The target is a DUF2283 domain-containing protein from Methanobrevibacter: MKDNSAVDYKYDSSADVLAVKVKRDFSYHETIEMDEGILLDFDVNNVPISLEVLDASKRFNVPKYSLHNLFSFNMNVCVNDDCIKIDVTIGVSIHNKQKDSVLSSLINNYANIPNMETELVTA

The starting binder is a nanobody, numbered sequentially rather than by an antibody scheme: EVQLVESGGGLVQPGRSLTLSCAASGFTLSNYYSGWYRQAPGKQRELVAAIAFRFIKYADSVKGRFTISRDNAKNSIYLQMNSLRPEDTALYYCAALRLSFWDLSYWGQGTQVTVSS

In silico complex, binder last:
Amino acid sequence: MKDNSAVDYKYDSSADVLAVKVKRDFSYHETIEMDEGILLDFDVNNVPISLEVLDASKRFNVPKYSLHNLFSFNMNVCVNDDCIKIDVTIGVSIHNKQKDSVLSSLINNYANIPNMETELVTA
Amino acid sequence: EVQLVESGGGLVQPGRSLTLSCAASGFTLSNYYSGWYRQAPGKQRELVAAIAFRFIKYADSVKGRFTISRDNAKNSIYLQMNSLRPEDTALYYCAALRLSFWDLSYWGQGTQVTVSS
């Protein structure tokens, strides 16, 4: 079975920040900037624990109101010797229709995070 | 002990400039979405400018006049305020936020900026 981490989310419309974190307890270790305004947090065991997206309505290209009530969130995190990659999909409601919006980022693994693959998902 | 300490406020004439400073202690400011908020009498607190790593955001009312910057060696952020107007009069707060951790936010006590003749 693929290792999945259940998450909760919070959206601050005045700051336009979407934050997603695992439901379990964690000991924060380090933040990696995946892209300008995309922050990925790791715990002391180098496991991804949270994502913070600044200017979220712009980055996902959706209206702010749709970010208050996500239908779904899925993030795949893949780390190898060379790269850290994230693939994020959110489900939102716009004009009473469900729409998926995606966001991906790939950076060099300068922080030398050990190889891993995991999925953060709404239950 | 965690602190954010603002300085640099004062009384200035319209059209003049001020620089606000905010020094953090007890935590590393550069890991946070940090910035300046302001509150005028009878109004709600509003974002003025914020910075997180390479990301920078300004309120529309201050774009082109205000510049946020940071100095990681001094664990500080700054707000350069040019072409000040009476409507910029407010109590200016330094804040550091990590919404990902829900309850982890720090606020300074504020520094007053008054723009009048």

However plausible they seem, the structures and binding effects described here are computed, not measured.

What does R54I do, given that binder Arg54 in CDR2 forms salt bridges with target Glu33 and Asp35?

Prediction: The candidate scores below the starting design and has no reliable pose. Isoleucine cannot pair with these acidic side chains, which probably explains the loss.

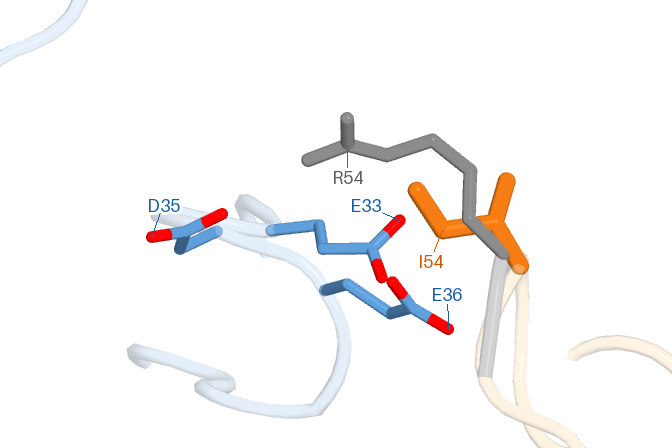
R54I near target Glu33, Asp35 and Glu36, with the old side chain gray, the new one orange and target residues blue. Here and below, any dashes link polar atoms that lie close in one sampled model; the text follows the consensus of the predictions, so the two can differ.

Binder Phe55 rests against target Gly37, Leu54 and Asp55. How does F55E fare?

Prediction: Predicted binding is stronger, and this candidate becomes the running best. The pose shifts, and Glu55 meets target Ala15 and Asp16 and forms a salt bridge with Lys64. Binder Thr28 and Asn31 gain hydrogen bonds to target Glu33. Together these gains seem to outweigh the repulsion from Asp16.

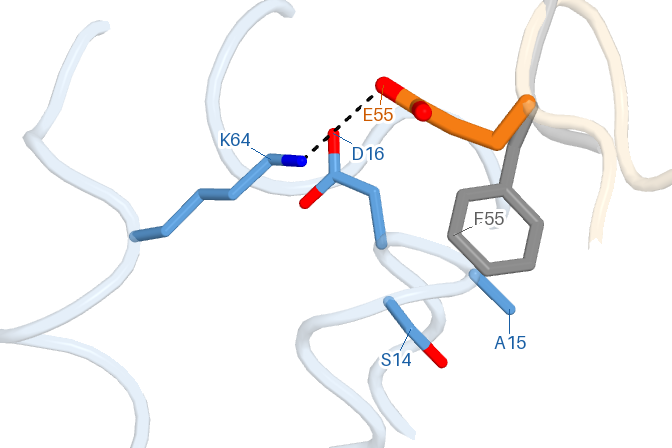
F55E near target Ala15, Asp16 and Lys64, with the old binder laid onto the new pose.

In CDR1, binder Tyr33 now touches target Ala15. What follows from Y33I?

Prediction: The candidate comes out far behind the running best. No dependable pose emerges, so contacts cannot explain the size of the drop.

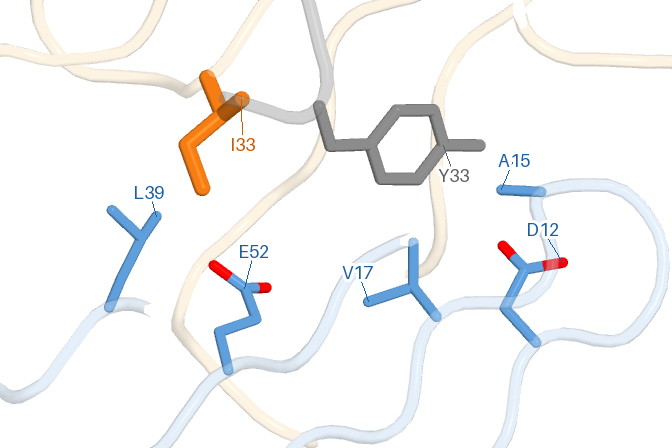
Y33I near target Ala15, Val17 and Leu39.

Binder Ser100 in CDR3 lies against target Lys21 and makes a backbone hydrogen bond to it. Does S100G matter?

Prediction: The score is about level, and the edit is not kept. Gly100 bonds through its backbone to target Lys10 and Glu52, while binder Phe101 gains contact with target Asp8, Tyr9 and Lys10. The serine side chain appears to contribute little.

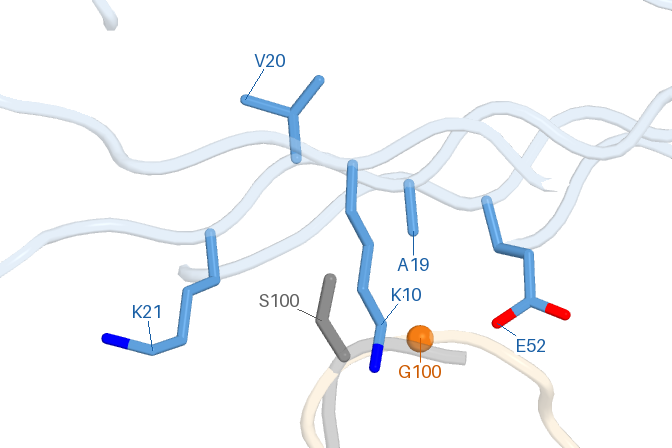
S100G near target Lys10, Lys21 and Glu52.

What is the effect of Y32H, where binder Tyr32 leans on target Leu39?

Prediction: The predicted effect is negative. His32 only grazes target Leu39 and Leu54, and binder Ala52 loses contact with that Leu54. A smaller, more polar ring probably covers these leucines less well.

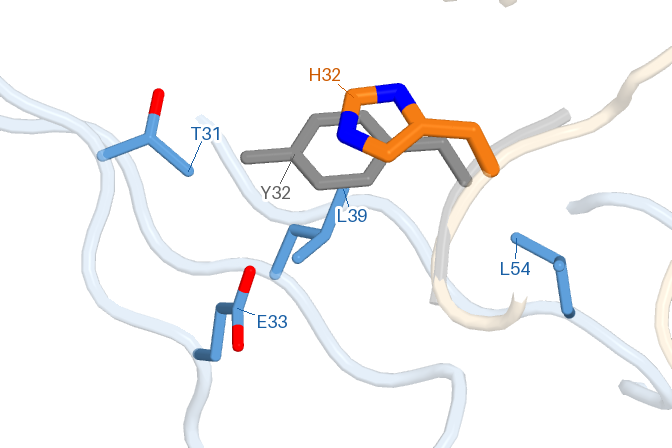
Y32H near target Leu39 and Leu54.

How do Y32R and F101R fare together, when binder Tyr32 touches target Leu39 and binder Phe101 touches target Lys21, Phe26 and Ser50?

Prediction: The pair is inferior to the running best by the score. Arg32 hardly reaches target Leu39 and Leu54, while Arg101 lies against target Phe26 and Tyr28. Losing either aromatic ring could be responsible.

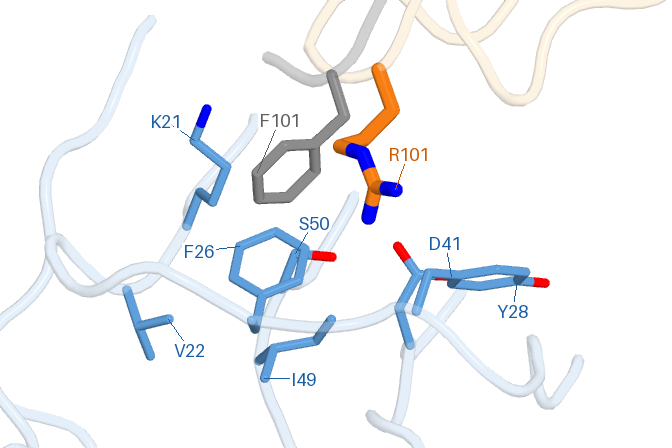
F101R near target Lys21, Phe26, Tyr28 and Ser50.

Binder Ala52 contacts target Leu54, and binder Phe101 contacts target Lys21, Phe26 and Ser50. What happens with A52V plus F101K?

Prediction: Predicted binding is far weaker. Val52 still touches Leu54, but Lys101 gives up the ring's contacts and sits near target Lys10. Charge repulsion is a plausible cause, though the valine may share the blame.

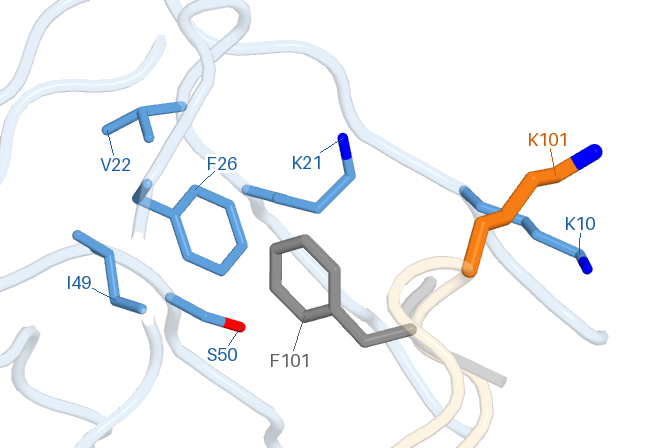
F101K near target Lys10, Lys21 and Phe26.

Binder Asn31 hydrogen-bonds to target Glu33 and the Gly37 backbone, and binder Ser100 to target Lys21. Where does N31T with S100D place?

Prediction: It scores far below the running best, with no trustworthy pose. Threonine may fail to reach asparagine's partners, or aspartate may be costly on a largely acidic surface. The two effects cannot be separated.

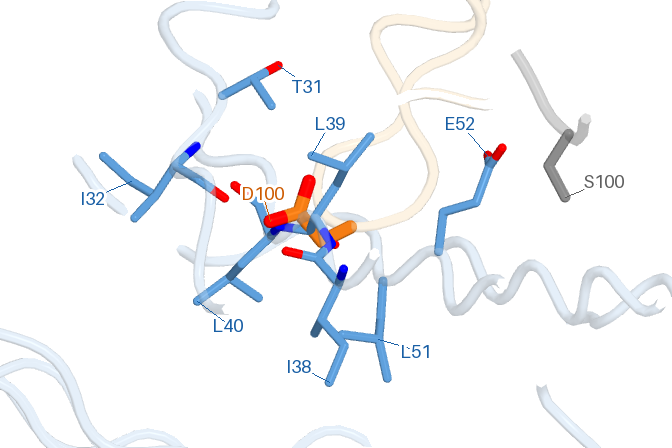
S100D, laid onto the earlier design's pose, near target Thr31, Leu39 and Glu52.

What comes of T28Y with F53N, given that binder Thr28 hydrogen-bonds to target Glu33 and binder Phe53 covers target Glu36, Leu54 and Asp55?

Prediction: This candidate comes out behind. Binder Tyr28 keeps the backbone bond to Glu33 but loses the side-chain one, and Asn53 retains only Asp55. Either loss could account for the result.

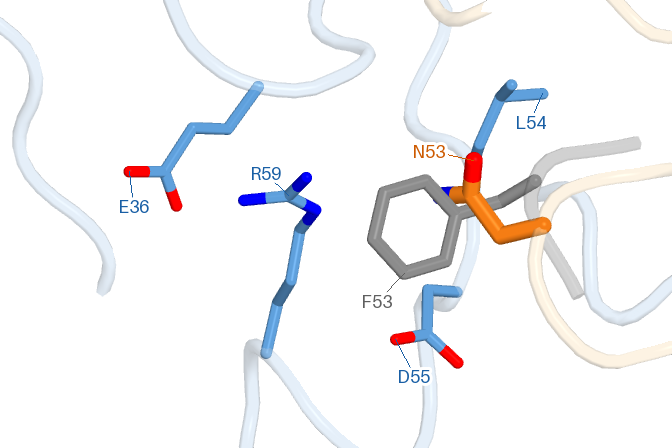
F53N near target Glu36, Leu54 and Asp55.

How does A52I alone fare at binder Ala52, which sits against target Leu54?

Prediction: Predicted binding is weaker. Ile52 touches target Ala15 instead, and binder Asn31, Tyr32 and Phe53 lose interactions with target Glu33, Leu39 and Glu36, respectively. The added bulk seems to disturb the surrounding fit.

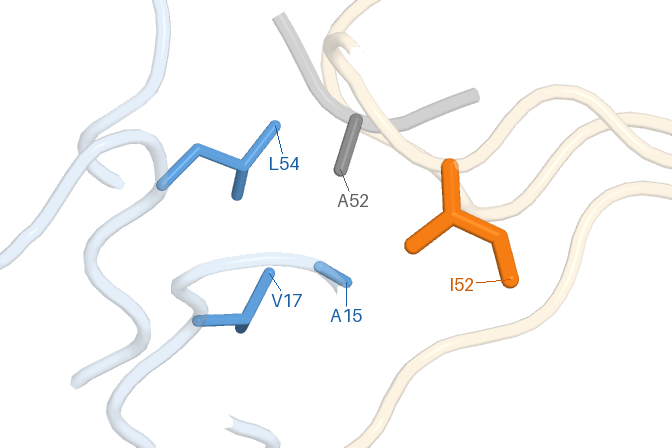
A52I near target Ala15, Val17 and Leu54.

In CDR3, binder Arg98 forms salt bridges with target Asp41 and Glu52, and binder Leu99 nestles against target Lys10, Val17 and Ala19. What do R98Y and L99Y do together?

Prediction: The predicted effect is strongly negative, and the pose is uncertain. Tyrosine cannot replace arginine's charge and may be too large for leucine's place, but neither edit is tested alone.

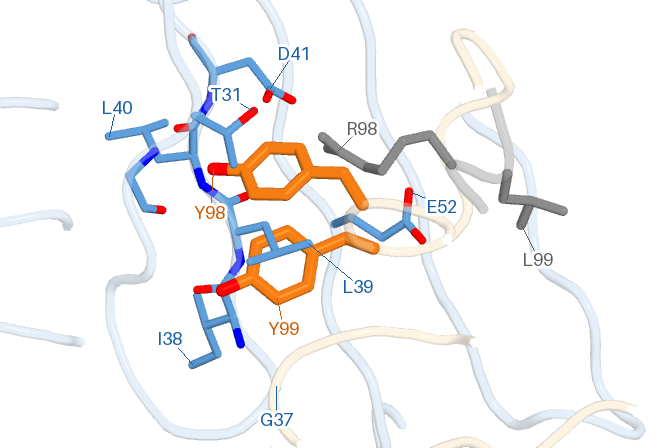
R98Y and L99Y, laid onto the earlier design's pose, near target Leu39, Asp41 and Glu52.

What if Y32D replaces the binder tyrosine that rests on target Leu39?

Prediction: The candidate is far inferior by the score and cannot be placed reliably. Taken with the histidine and arginine candidates, this suggests that Leu39 favors a large aromatic partner over a more polar or charged one.

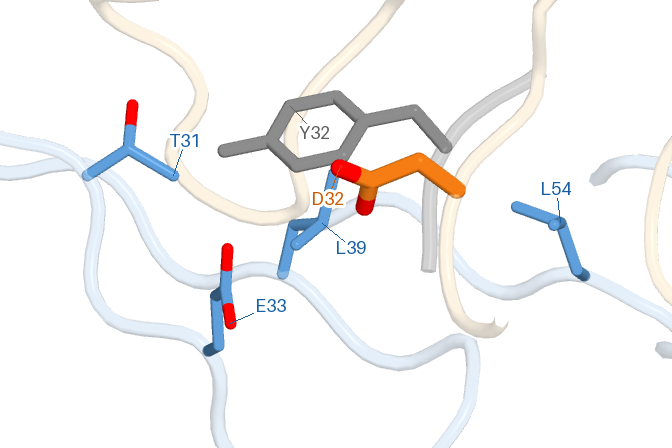
Y32D, laid onto the earlier design's pose, near target Glu33, Leu39 and Leu54.

Binder Ser100 and Phe101 both touch target Lys21, and Phe101 also meets target Phe26 and Ser50. How do S100D and F101E fare?

Prediction: They come out far behind, with no dependable pose. Despite the nearby lysine, adding two acids while removing a ring probably suits this partly aromatic, partly acidic region poorly.

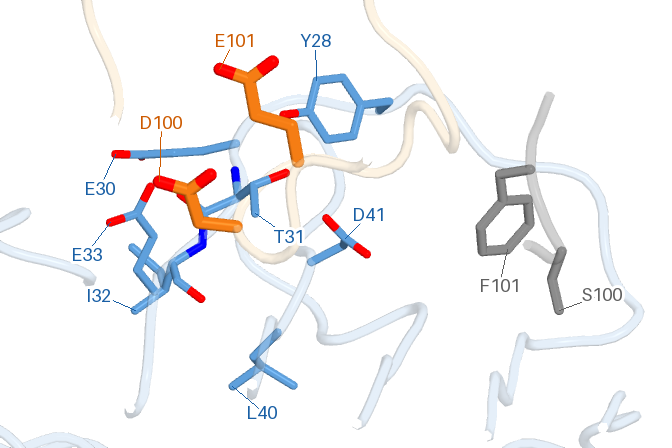
S100D and F101E, laid onto the earlier design's pose, near target Tyr28, Glu30, Glu33 and Asp41.

Binder Tyr33 touches target Ala15, and binder Ser100 touches target Lys21. What results from Y33I with S100W?

Prediction: Predicted binding is far stronger, and both edits join F55E in the running best. Ile33 meets target Val17, while Trp100 spreads across target Asp8, Tyr9, Lys10, Ala19 and Lys21. Since Y33I alone scores far lower, tryptophan makes the difference, probably by laying its broad ring over the alanine and the lysines' hydrocarbon stems. Whether Ile33 helps in its company is unknown, because S100W is not tried alone.

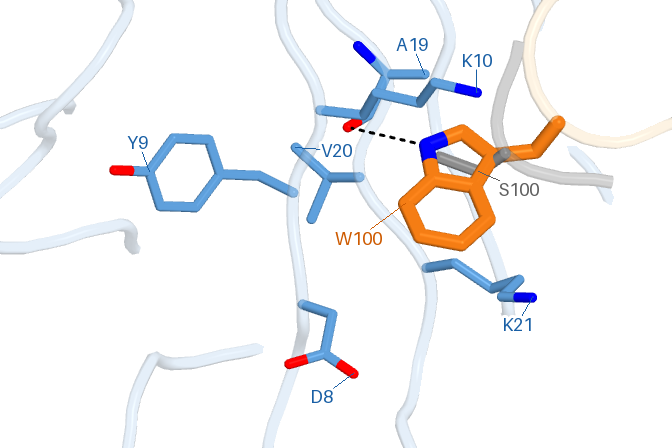
S100W near target Asp8, Tyr9, Lys10, Ala19 and Lys21.

Binder Lys57 in CDR2 now just brushes target Ser14. What does K57S change?

Prediction: Predicted binding is essentially unchanged, and Lys57 stays. Ser57 makes no lasting contact with the target, so the position seems to matter little in this pose.

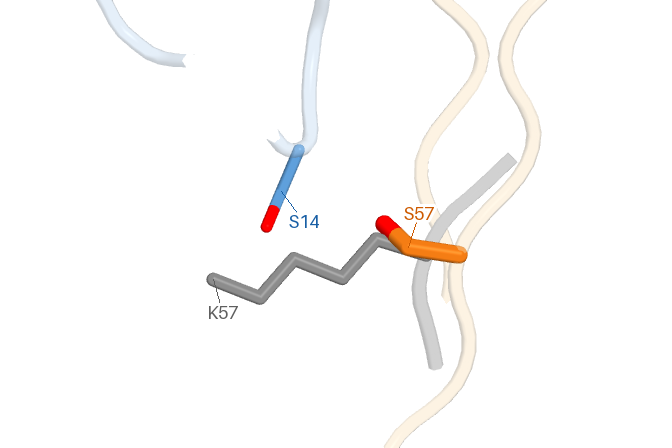
K57S near target Ser14.

Binder Ser30 skims target Glu36, Gly37 and Leu54, while binder Glu55 pairs with target Lys64. How does S30I with E55F compare?

Prediction: It scores far below the running best and adopts a different pose. Ile30 has no consistent target contact, and Phe55 lies on target Glu36, Gly37, Leu54 and Asp55. Losing the Lys64 salt bridge is a likely cause, in line with the earlier gain from F55E, although S30I may contribute.

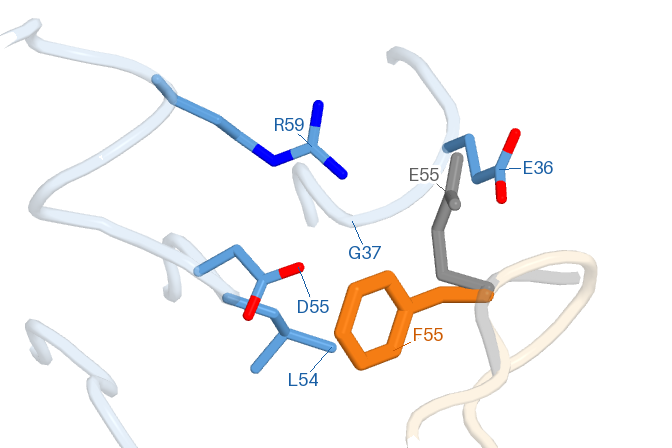
E55F near target Glu36, Gly37, Leu54 and Asp55, with the old binder laid onto the new pose.

The best design overall carries Y33I, F55E and S100W, scores far above the start and has a confidently predicted interface. Its sequence is: EVQLVESGGGLVQPGRSLTLSCAASGFTLSNYISGWYRQAPGKQRELVAAIAFREIKYADSVKGRFTISRDNAKNSIYLQMNSLRPEDTALYYCAALRLWFWDLSYWGQGTQVTVSS

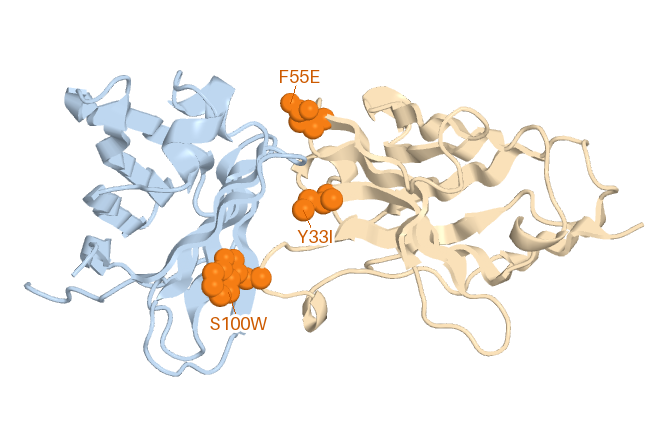
The final complex, with the target pale blue, the binder pale orange and the Y33I, F55E and S100W side chains as orange spheres.

Against this target, the predictions favor a CDR3 with a positive charge followed by hydrophobic side chains. Binder Arg98 pairs with target Asp41 and Glu52, Leu99 covers target Val17 and Ala19, Trp100 spans the target surface around Lys10 and Lys21, and Phe101 meets target Phe26. The support for positions 98, 99 and 101 comes only from modelled contacts and paired edits.

In CDR1, the favored design offers hydrogen bonds from Thr28 and Asn31 to target Glu33, and an aromatic Tyr32 to target Leu39. In CDR2, it keeps Ala52 small, rests Phe53 on target Leu54 and matches charges, with Arg54 facing target Asp55 and Glu55 facing target Lys64.

The predictions argue against extra bulk at binder position 52, histidine or a charged residue at 32, and isoleucine at 54, the last tested only on the starting design. Every candidate with aspartate at 100 or a charge at 101 also falls behind, though each carries a second edit. Ile33 is favored only alongside Trp100, so an edit that scores poorly alone can still belong to a combination that scores well.